Shaping a minibinder against a Nocardia recombinase domain

The target is a Nocardia protein containing a resolvase/invertase-type recombinase catalytic domain, and its sequence here may be just one domain of the whole.

Target sequence: MPPAPVSPAERTAGTPTAIGILRQDISGRHRRRDERIVEWLAQRWGYELPALLIVDDTELAPTLLLIEHIRAAAADAVIAPDREHIWPARRAVTELCDLILAGSEKTWPRGYHWPPFGYAEDELTVARPRGLTTGYRILG

Starting minibinder, 63 residues: SVRAARRVLRENPGLVGSGAIDEALRLYREIKRLPRDSPEFQRKARRLAQVFQEAERAAEAAQ

Computed backbone of the complex, before any changes:
């Protein structure tokens, strides 16, 4: 059963649509698990899911590919398994629609005000060009 | 290049709502159909980067 009923106004406006996306180089041997997590969240939250993009390292411009699908479907959300699959595109996505991480069930709504580039809560406070001296982008 | 275009879009997400994005998507569709070592690929990839760079400068000038 869905955790919250769809209101009559939402049903009248139609079923919301999501574009799923995952990166094969992140999922690795867990690709099917990541696919299922995205599909399951879409079903549970009542999204139509016309596409689940599986992006590998041959893709020239993953964010443009994603934008193309968002616009073509008039998508209301993008659903990724977790942040590693989508984080560089998060700001572009939320210009157009909601961003959902299926594993953590976190949502950033369309128009979300991200912290300035390089200072995000999701980025370590180190704003140095020496990103590798930190080796990782550690939050918290 | 395509790498440069990816950087501009990542750093300037508001461009997704600009007129520049329509031309960028058209170029992207054309680029996907070309061999990576072709002169046409290189020309269109440079044009893609230019589209975003011009939009970036226009947005900065409007502020």
């Amino acid at each position: 059963m869905p955790p919250a009923p769809v209101s009559p106004a939402e049903r009248t406006a139609g079923t919301p649509t999501a574009i799923g996306i995952l990166r094969q180089d992140i999922s690795g041997r867990h690709r099917r698990r990541d696919e299922r997590i995205v599909e399951w969240l879409a079903q549970r939250w009542g999204y139509e899911l016309p596409a689940l993009l599986i992006v590998d390292d041959t893709e020239l411009a993953p964010t443009l590919l994603l934008i193309e699908h968002i616009r073509a479907a008039a998508a209301d959300a993008v659903i990724a398994p977790d942040r590693e699959h989508i984080w560089p595109a998060r700001r572009a996505v939320t210009e157009l629609c909601d961003l959902i991480l299926a594993g953590s069930e976190k949502t950033w709504p369309r128009g979300y005000h991200w912290p300035p580039f390089g200072y995000a809560e999701d980025e370590l406070t180190v704003a140095r060009p020496r990103g590798l001296t930190t080796g990782y982008r550690i939050l918290g | 290049s395509v790498r440069a275009a990816r950087r501009v879009l990542r750093e300037n997400p508001g461009l997704v709502g600009s007129g520049a994005i329509d031309e960028a998507l058209r170029l992207y569709r054309e680029i996907k159909r070309l061999p990576r070592d072709s002169p046409e690929f290189q020309r269109k990839a440079r044009r893609l980067a230019q589209v975003f760079q011009e939009a970036e400068r226009a947005a900065e000038a409007a502020q």

The site on the target runs from a loop, Asp57 to Ala61, into a helix spanning Pro62 to Arg71, and also takes in helical residues between Pro88 and Leu96 and the loop residue Phe117. All structures and binding outcomes here are predictions drawn from modelled interfaces, not measurements. Every swap is made in the binder, and each step is compared with the running best.

What happens with R10I+L25W? The binder's Arg10, in helix 1, grazes target Pro88 and Phe117, while its Leu25, in helix 3, rests against target Leu64, Glu68 and Arg71. The pair is computed to be highly unfavorable and is dropped. No reliable binding arrangement emerges. Tryptophan may be too bulky here, though either swap could be responsible.

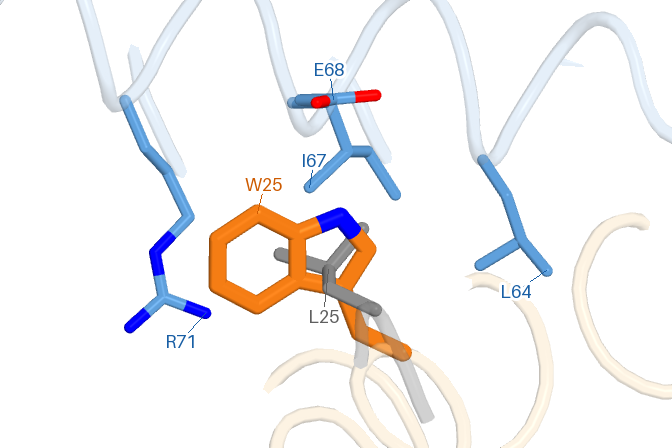
L25W is shown with the old side chain gray, the new one orange, and target Leu64, Ile67, Glu68 and Arg71 blue. These views use one predicted model apiece and draw its polar contacts as dashes; the text goes by what most predictions agree on, which may be fewer bonds.

How does Y28H+L48F fare? Tyr28, in binder helix 3, hydrogen-bonds to target Glu59 and lies against Ala61, Leu64 and Leu65, while Leu48, in helix 4, meets target Leu64. The modelled interaction gets weaker, so neither swap stays. His28 loses Glu59 but holds the other three, and Phe48 still meets Leu64. The lost bond may matter, but the two swaps cannot be separated.

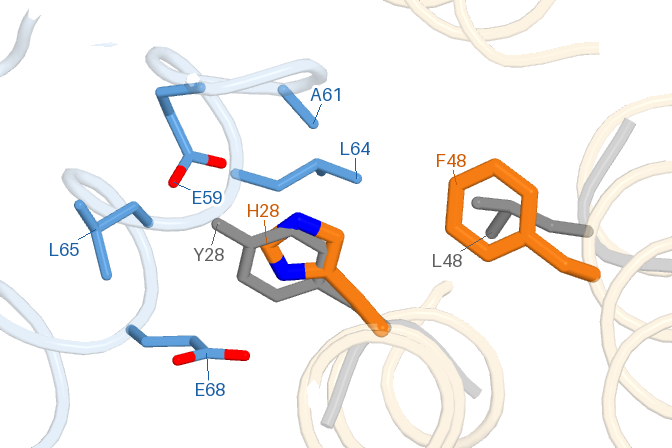
Y28H+L48F appears with target Glu59, Ala61, Leu64, Leu65 and Glu68.

What about Y28F alone, which removes the hydroxyl that bonds to target Glu59? It is computed to be unfavorable and is set aside. Phe28 touches target Ala61, Leu64, Leu65 and Glu68, and the binder shifts. In this design, the hydrogen bond may help hold it in position.

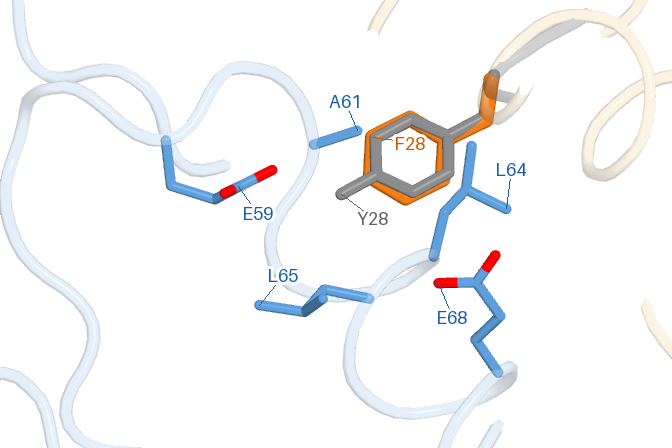
Y28F is drawn near target Glu59, Leu64 and Glu68, with the old binder laid onto the new pose.

What does R6E do, reversing the charge of a helix 1 residue that leans on target Ala61? The modelled interaction gets much stronger, and this becomes the running best. Glu6 contacts target Ala61, Pro62 and Thr63, and hydrogen-bonds to the Thr63 side chain and the backbone of Thr63 and Leu64. The first turn of a helix has unpaired backbone NH groups and a partial positive charge, so the carboxylate probably caps the target helix in a way arginine cannot.

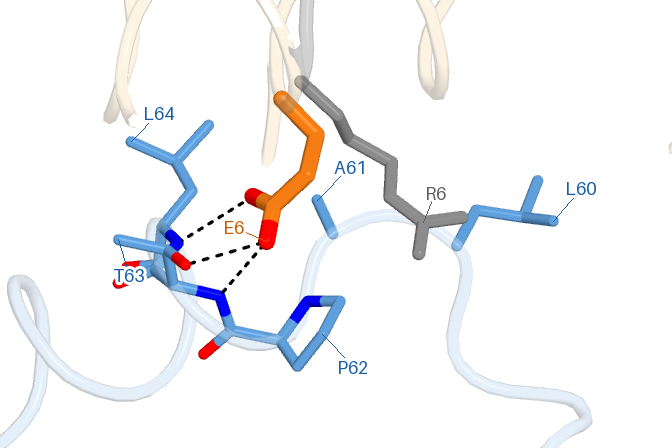
R6E sits beside target Leu60 through Leu64.

Does D37N matter, neutralizing a binder loop residue with no lasting target contact? The prediction is essentially unchanged, and Asp37 stays. Asn37 also makes no stable contact, which likely explains the indifference.

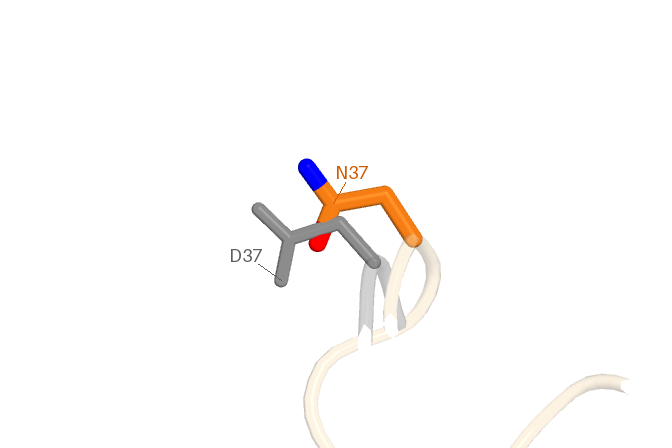
D37N is shown with no target residue close enough to draw.

What follows from A24E, at a helix 3 alanine that just brushes target Leu64? The swap is computed to be very unfavorable and is discarded. Glu24 finds no steady partner, and binder Ile21, Lys32 and Leu48 lose their contacts with target Ile67, Glu68 and Leu64, respectively. A larger, charged group probably disturbs the packing around Leu64.

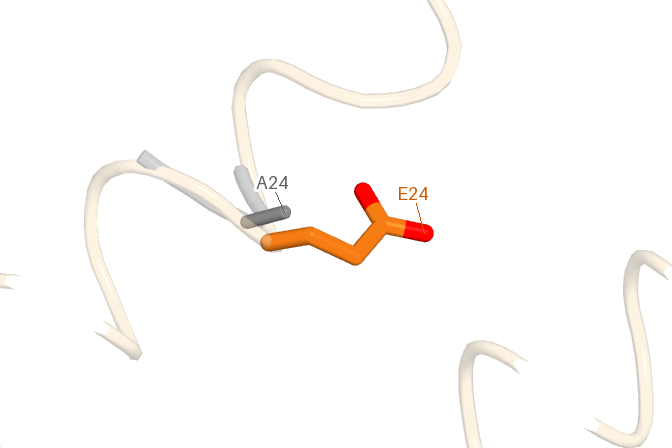
A24E appears without any target residue in drawing range.

How does Y28F behave now that Glu6 is present? The binder's Tyr28 still bonds to target Glu59 and touches Ala61, Leu64 and Leu65. This time the modelled interaction gets stronger, and Phe28 joins the running best. The ring keeps those three nonpolar neighbors, gives up Glu59 and reaches target Glu68, without the earlier shift. Perhaps Glu6 now anchors the binder and makes the hydroxyl dispensable. The same swap can have opposite effects in different backgrounds.

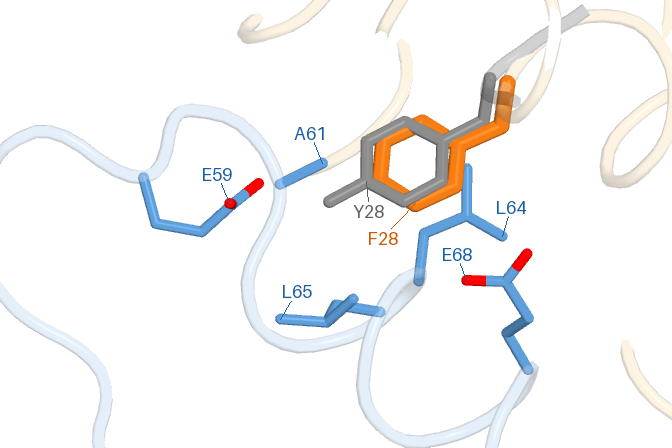
Y28F is seen among target Glu59, Ala61, Leu64, Leu65 and Glu68.

What comes of R46E+E56K, two charge reversals in helix 4 at positions without stable target contacts? Together they are computed to be favorable, and both are carried forward. Neither new residue engages the target, so the contacts do not explain the gain, and neither swap can take the credit alone.

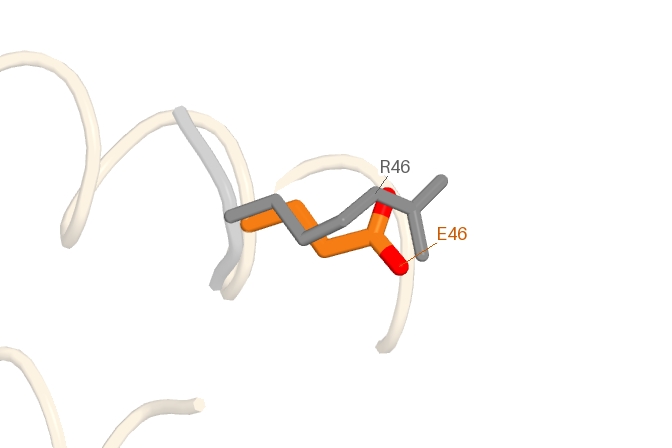
R46E is pictured with no target residue near enough to include.

And R3V, where the helix 1 arginine lies against target Leu60? The modelled interaction holds about level, so Arg3 remains. Val3 touches Leu60 too, suggesting that this contact needs no charge.

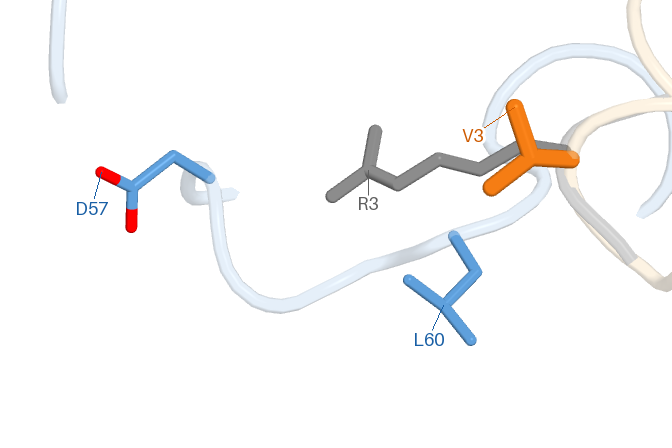
R3V is shown with target Asp57 and Leu60.

Where does E6K+L25M lead? The binder's Glu6 bonds to target Thr63 and Leu64, and its Leu25 touches target Leu64, Glu68 and Arg71. The modelled interaction gets far weaker, and the running best stands. Lys6 touches target Ala61 and bonds to the Leu60 backbone, while Met25 retains only Glu68. Losing the cap is a likely cause, though thinner packing at position 25 may contribute.

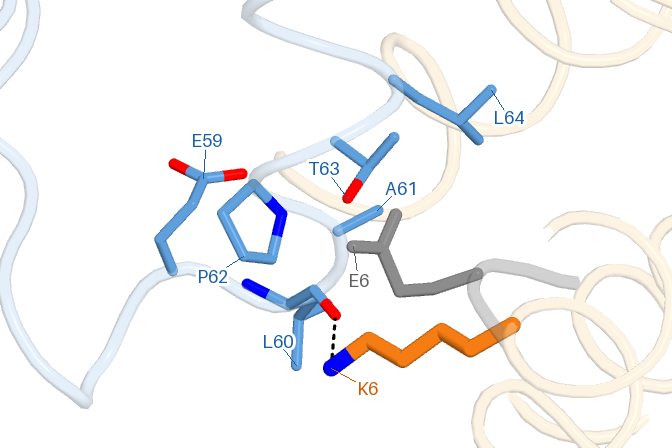
E6K appears alongside target Glu59 through Leu64.

What is the effect of V2I+E6Y, changing both the helix 1 valine that meets target Leu60 and the glutamate bonded to target Thr63 and Leu64? It is computed to be strongly unfavorable and is not kept. The binder moves, Ile2 has no steady contact, Tyr6 lies on Leu60, and binder Leu9 leaves Thr63 and Leu64. The missing carboxylate plausibly lets helix 1 slip, although the swap at position 2 may share the blame.

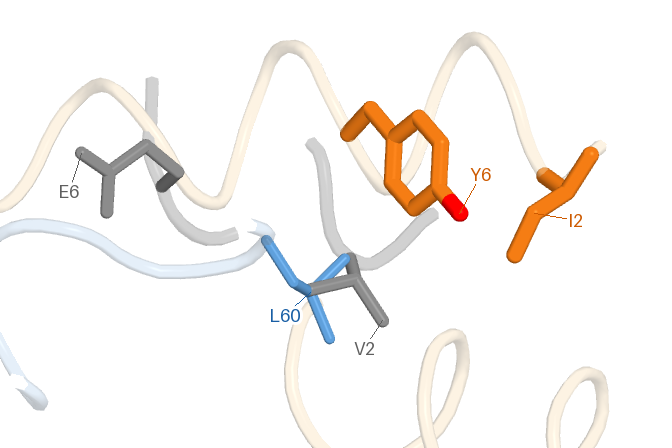
V2I+E6Y is drawn by target Leu60, with the old binder laid onto the new pose.

What if E6F+L25F puts rings in place of that capping glutamate and the leucine against target Leu64, Glu68 and Arg71? The modelled interaction gets much weaker, and the pair is rejected. The binder cannot be placed with confidence. Phenylalanine cannot supply the cap and might crowd position 25, but there are no contacts to check either idea against.

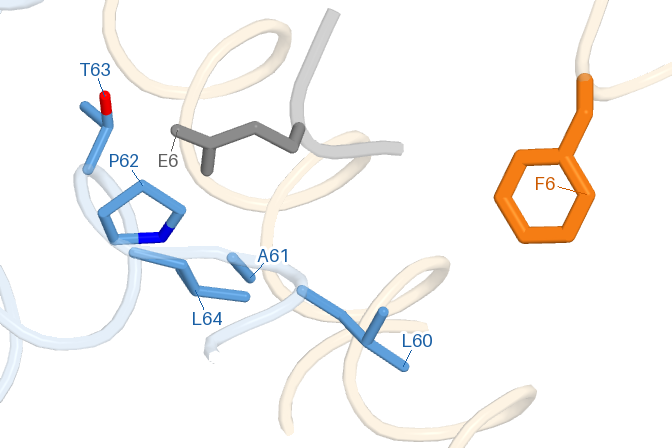
E6F is shown near target Leu60 through Leu64, with the variant laid onto the earlier design's pose.

How about F41L, at a helix 4 ring that now only skims target Leu60? The computed result is about the same, and Phe41 stays. Leu41 has no lasting contact, and binder Arg3 and Arg36 lose their hold on the target loop, which suggests those contacts contribute little.

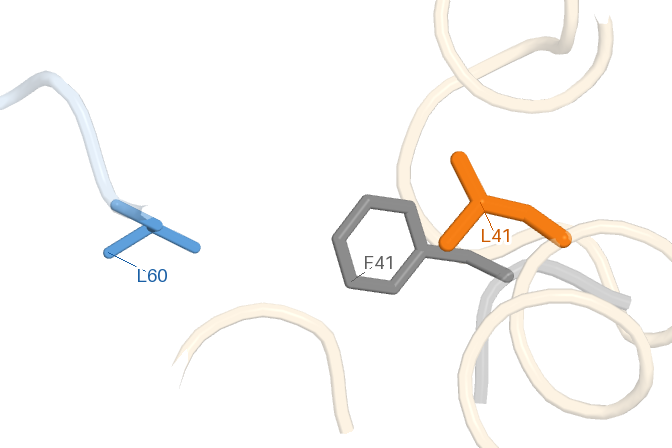
F41L is pictured with target Leu60.

What does E6W+E11W bring? In binder helix 1, Glu6 caps target Thr63 and Leu64, while Glu11 lightly touches target Phe117. This step is computed to be highly unfavorable and is abandoned. Neither tryptophan settles on the target, the binder shifts, and its Leu9 again loses Thr63 and Leu64. Loss of the cap fits once more, though it is not isolated.

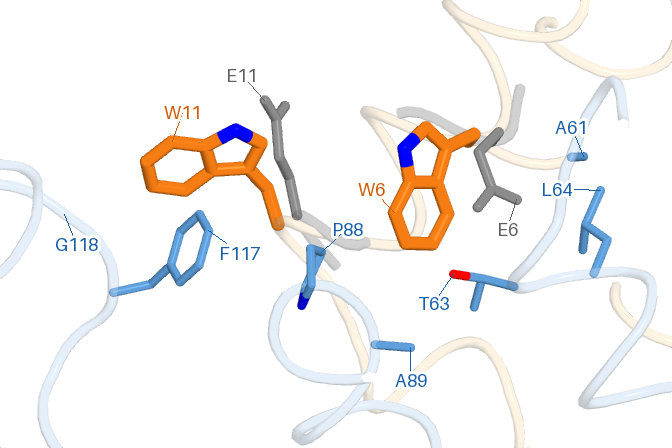
E6W+E11W appears with target residues including Thr63, Leu64, Pro88 and Phe117.

Does F41H make a difference, putting a more polar ring at the fringe of target Leu60? The modelled interaction scarcely changes, and the running best is retained. His41 makes no steady contact, consistent with a peripheral position.

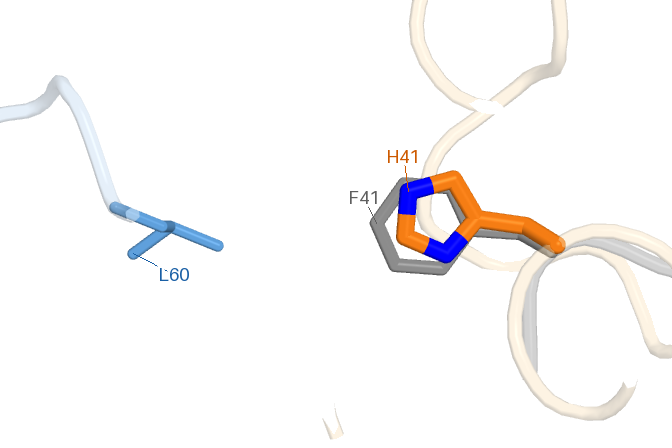
F41H is drawn with target Leu60.

And F41Y, which adds a hydroxyl to the same ring beside target Leu60? It is computed to be roughly neutral and is not adopted. Tyr41 grazes Leu60 as phenylalanine does, so little seems to depend on this side chain.

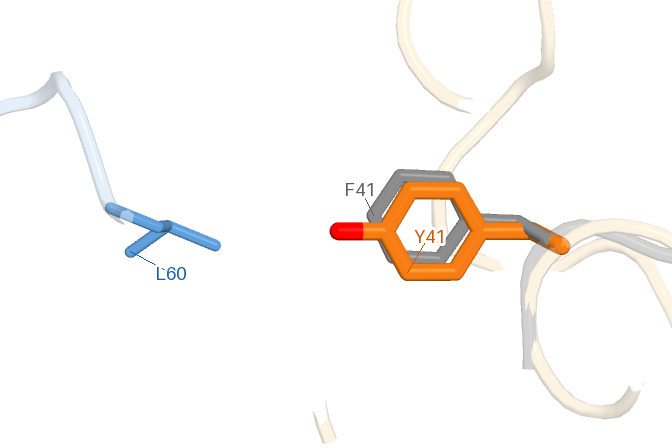
F41Y is seen next to target Leu60.

What happens with E11A+L25E? The binder's Glu11 brushes target Phe117, and its Leu25 sits against target Leu64, Glu68 and Arg71. The modelled interaction gets far weaker, and both swaps are dropped. The binder shifts, and neither new residue holds a contact. Glutamate probably suits neither nonpolar Leu64 nor acidic Glu68, though E11A may also play a part.

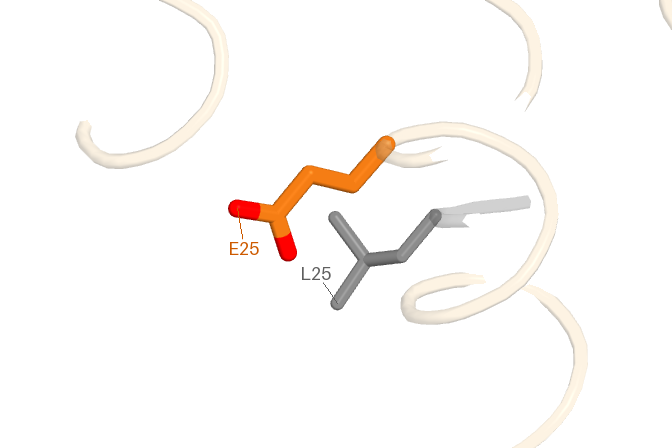
L25E is shown with the old binder laid onto the new pose and no target residue close enough to draw.

The overall best design carries R6E+Y28F+R46E+E56K. Its interface is confidently predicted, and its modelled interaction is much stronger than that of the start.

Final sequence: SVRAAERVLRENPGLVGSGAIDEALRLFREIKRLPRDSPEFQRKAERLAQVFQEAKRAAEAAQ

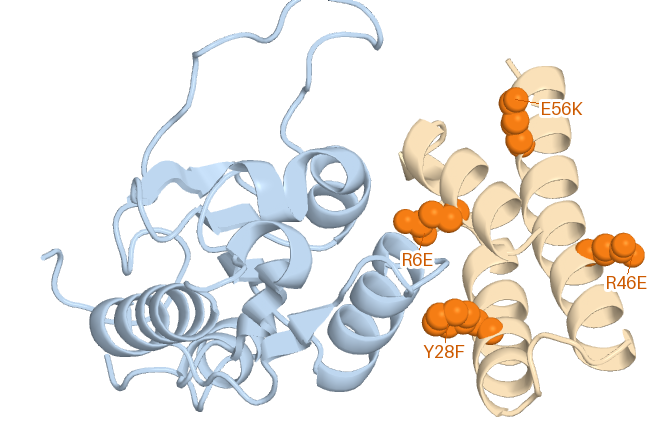
The final complex shows the target in pale blue and the binder in pale orange, with side chains that differ from the start as orange spheres.

Above all, the predictions favor glutamate at binder position 6, hydrogen-bonded to target Thr63 and Leu64 at the start of their helix. Beside it, binder Leu9, Leu25, Phe28, Leu48 and Phe52 form a nonpolar surface around target Leu64, with phenylalanine preferred to tyrosine at 28 only once Glu6 is present. The best model also sets binder Val16 and Ile21 against target Ile67, and pairs binder Asp22 and Lys32 with target Arg71 and Glu68, though no swap tests these. R46E+E56K is favored as a pair for unclear reasons, while binder positions 3, 37 and 41 tolerate the swaps tried.

The predictions argue against glutamate in place of the binder's small Ala24. They also disfavor basic or aromatic residues at 6 and the replacements tried for Leu25, although, apart from the comparison with Arg6, that evidence comes from paired swaps.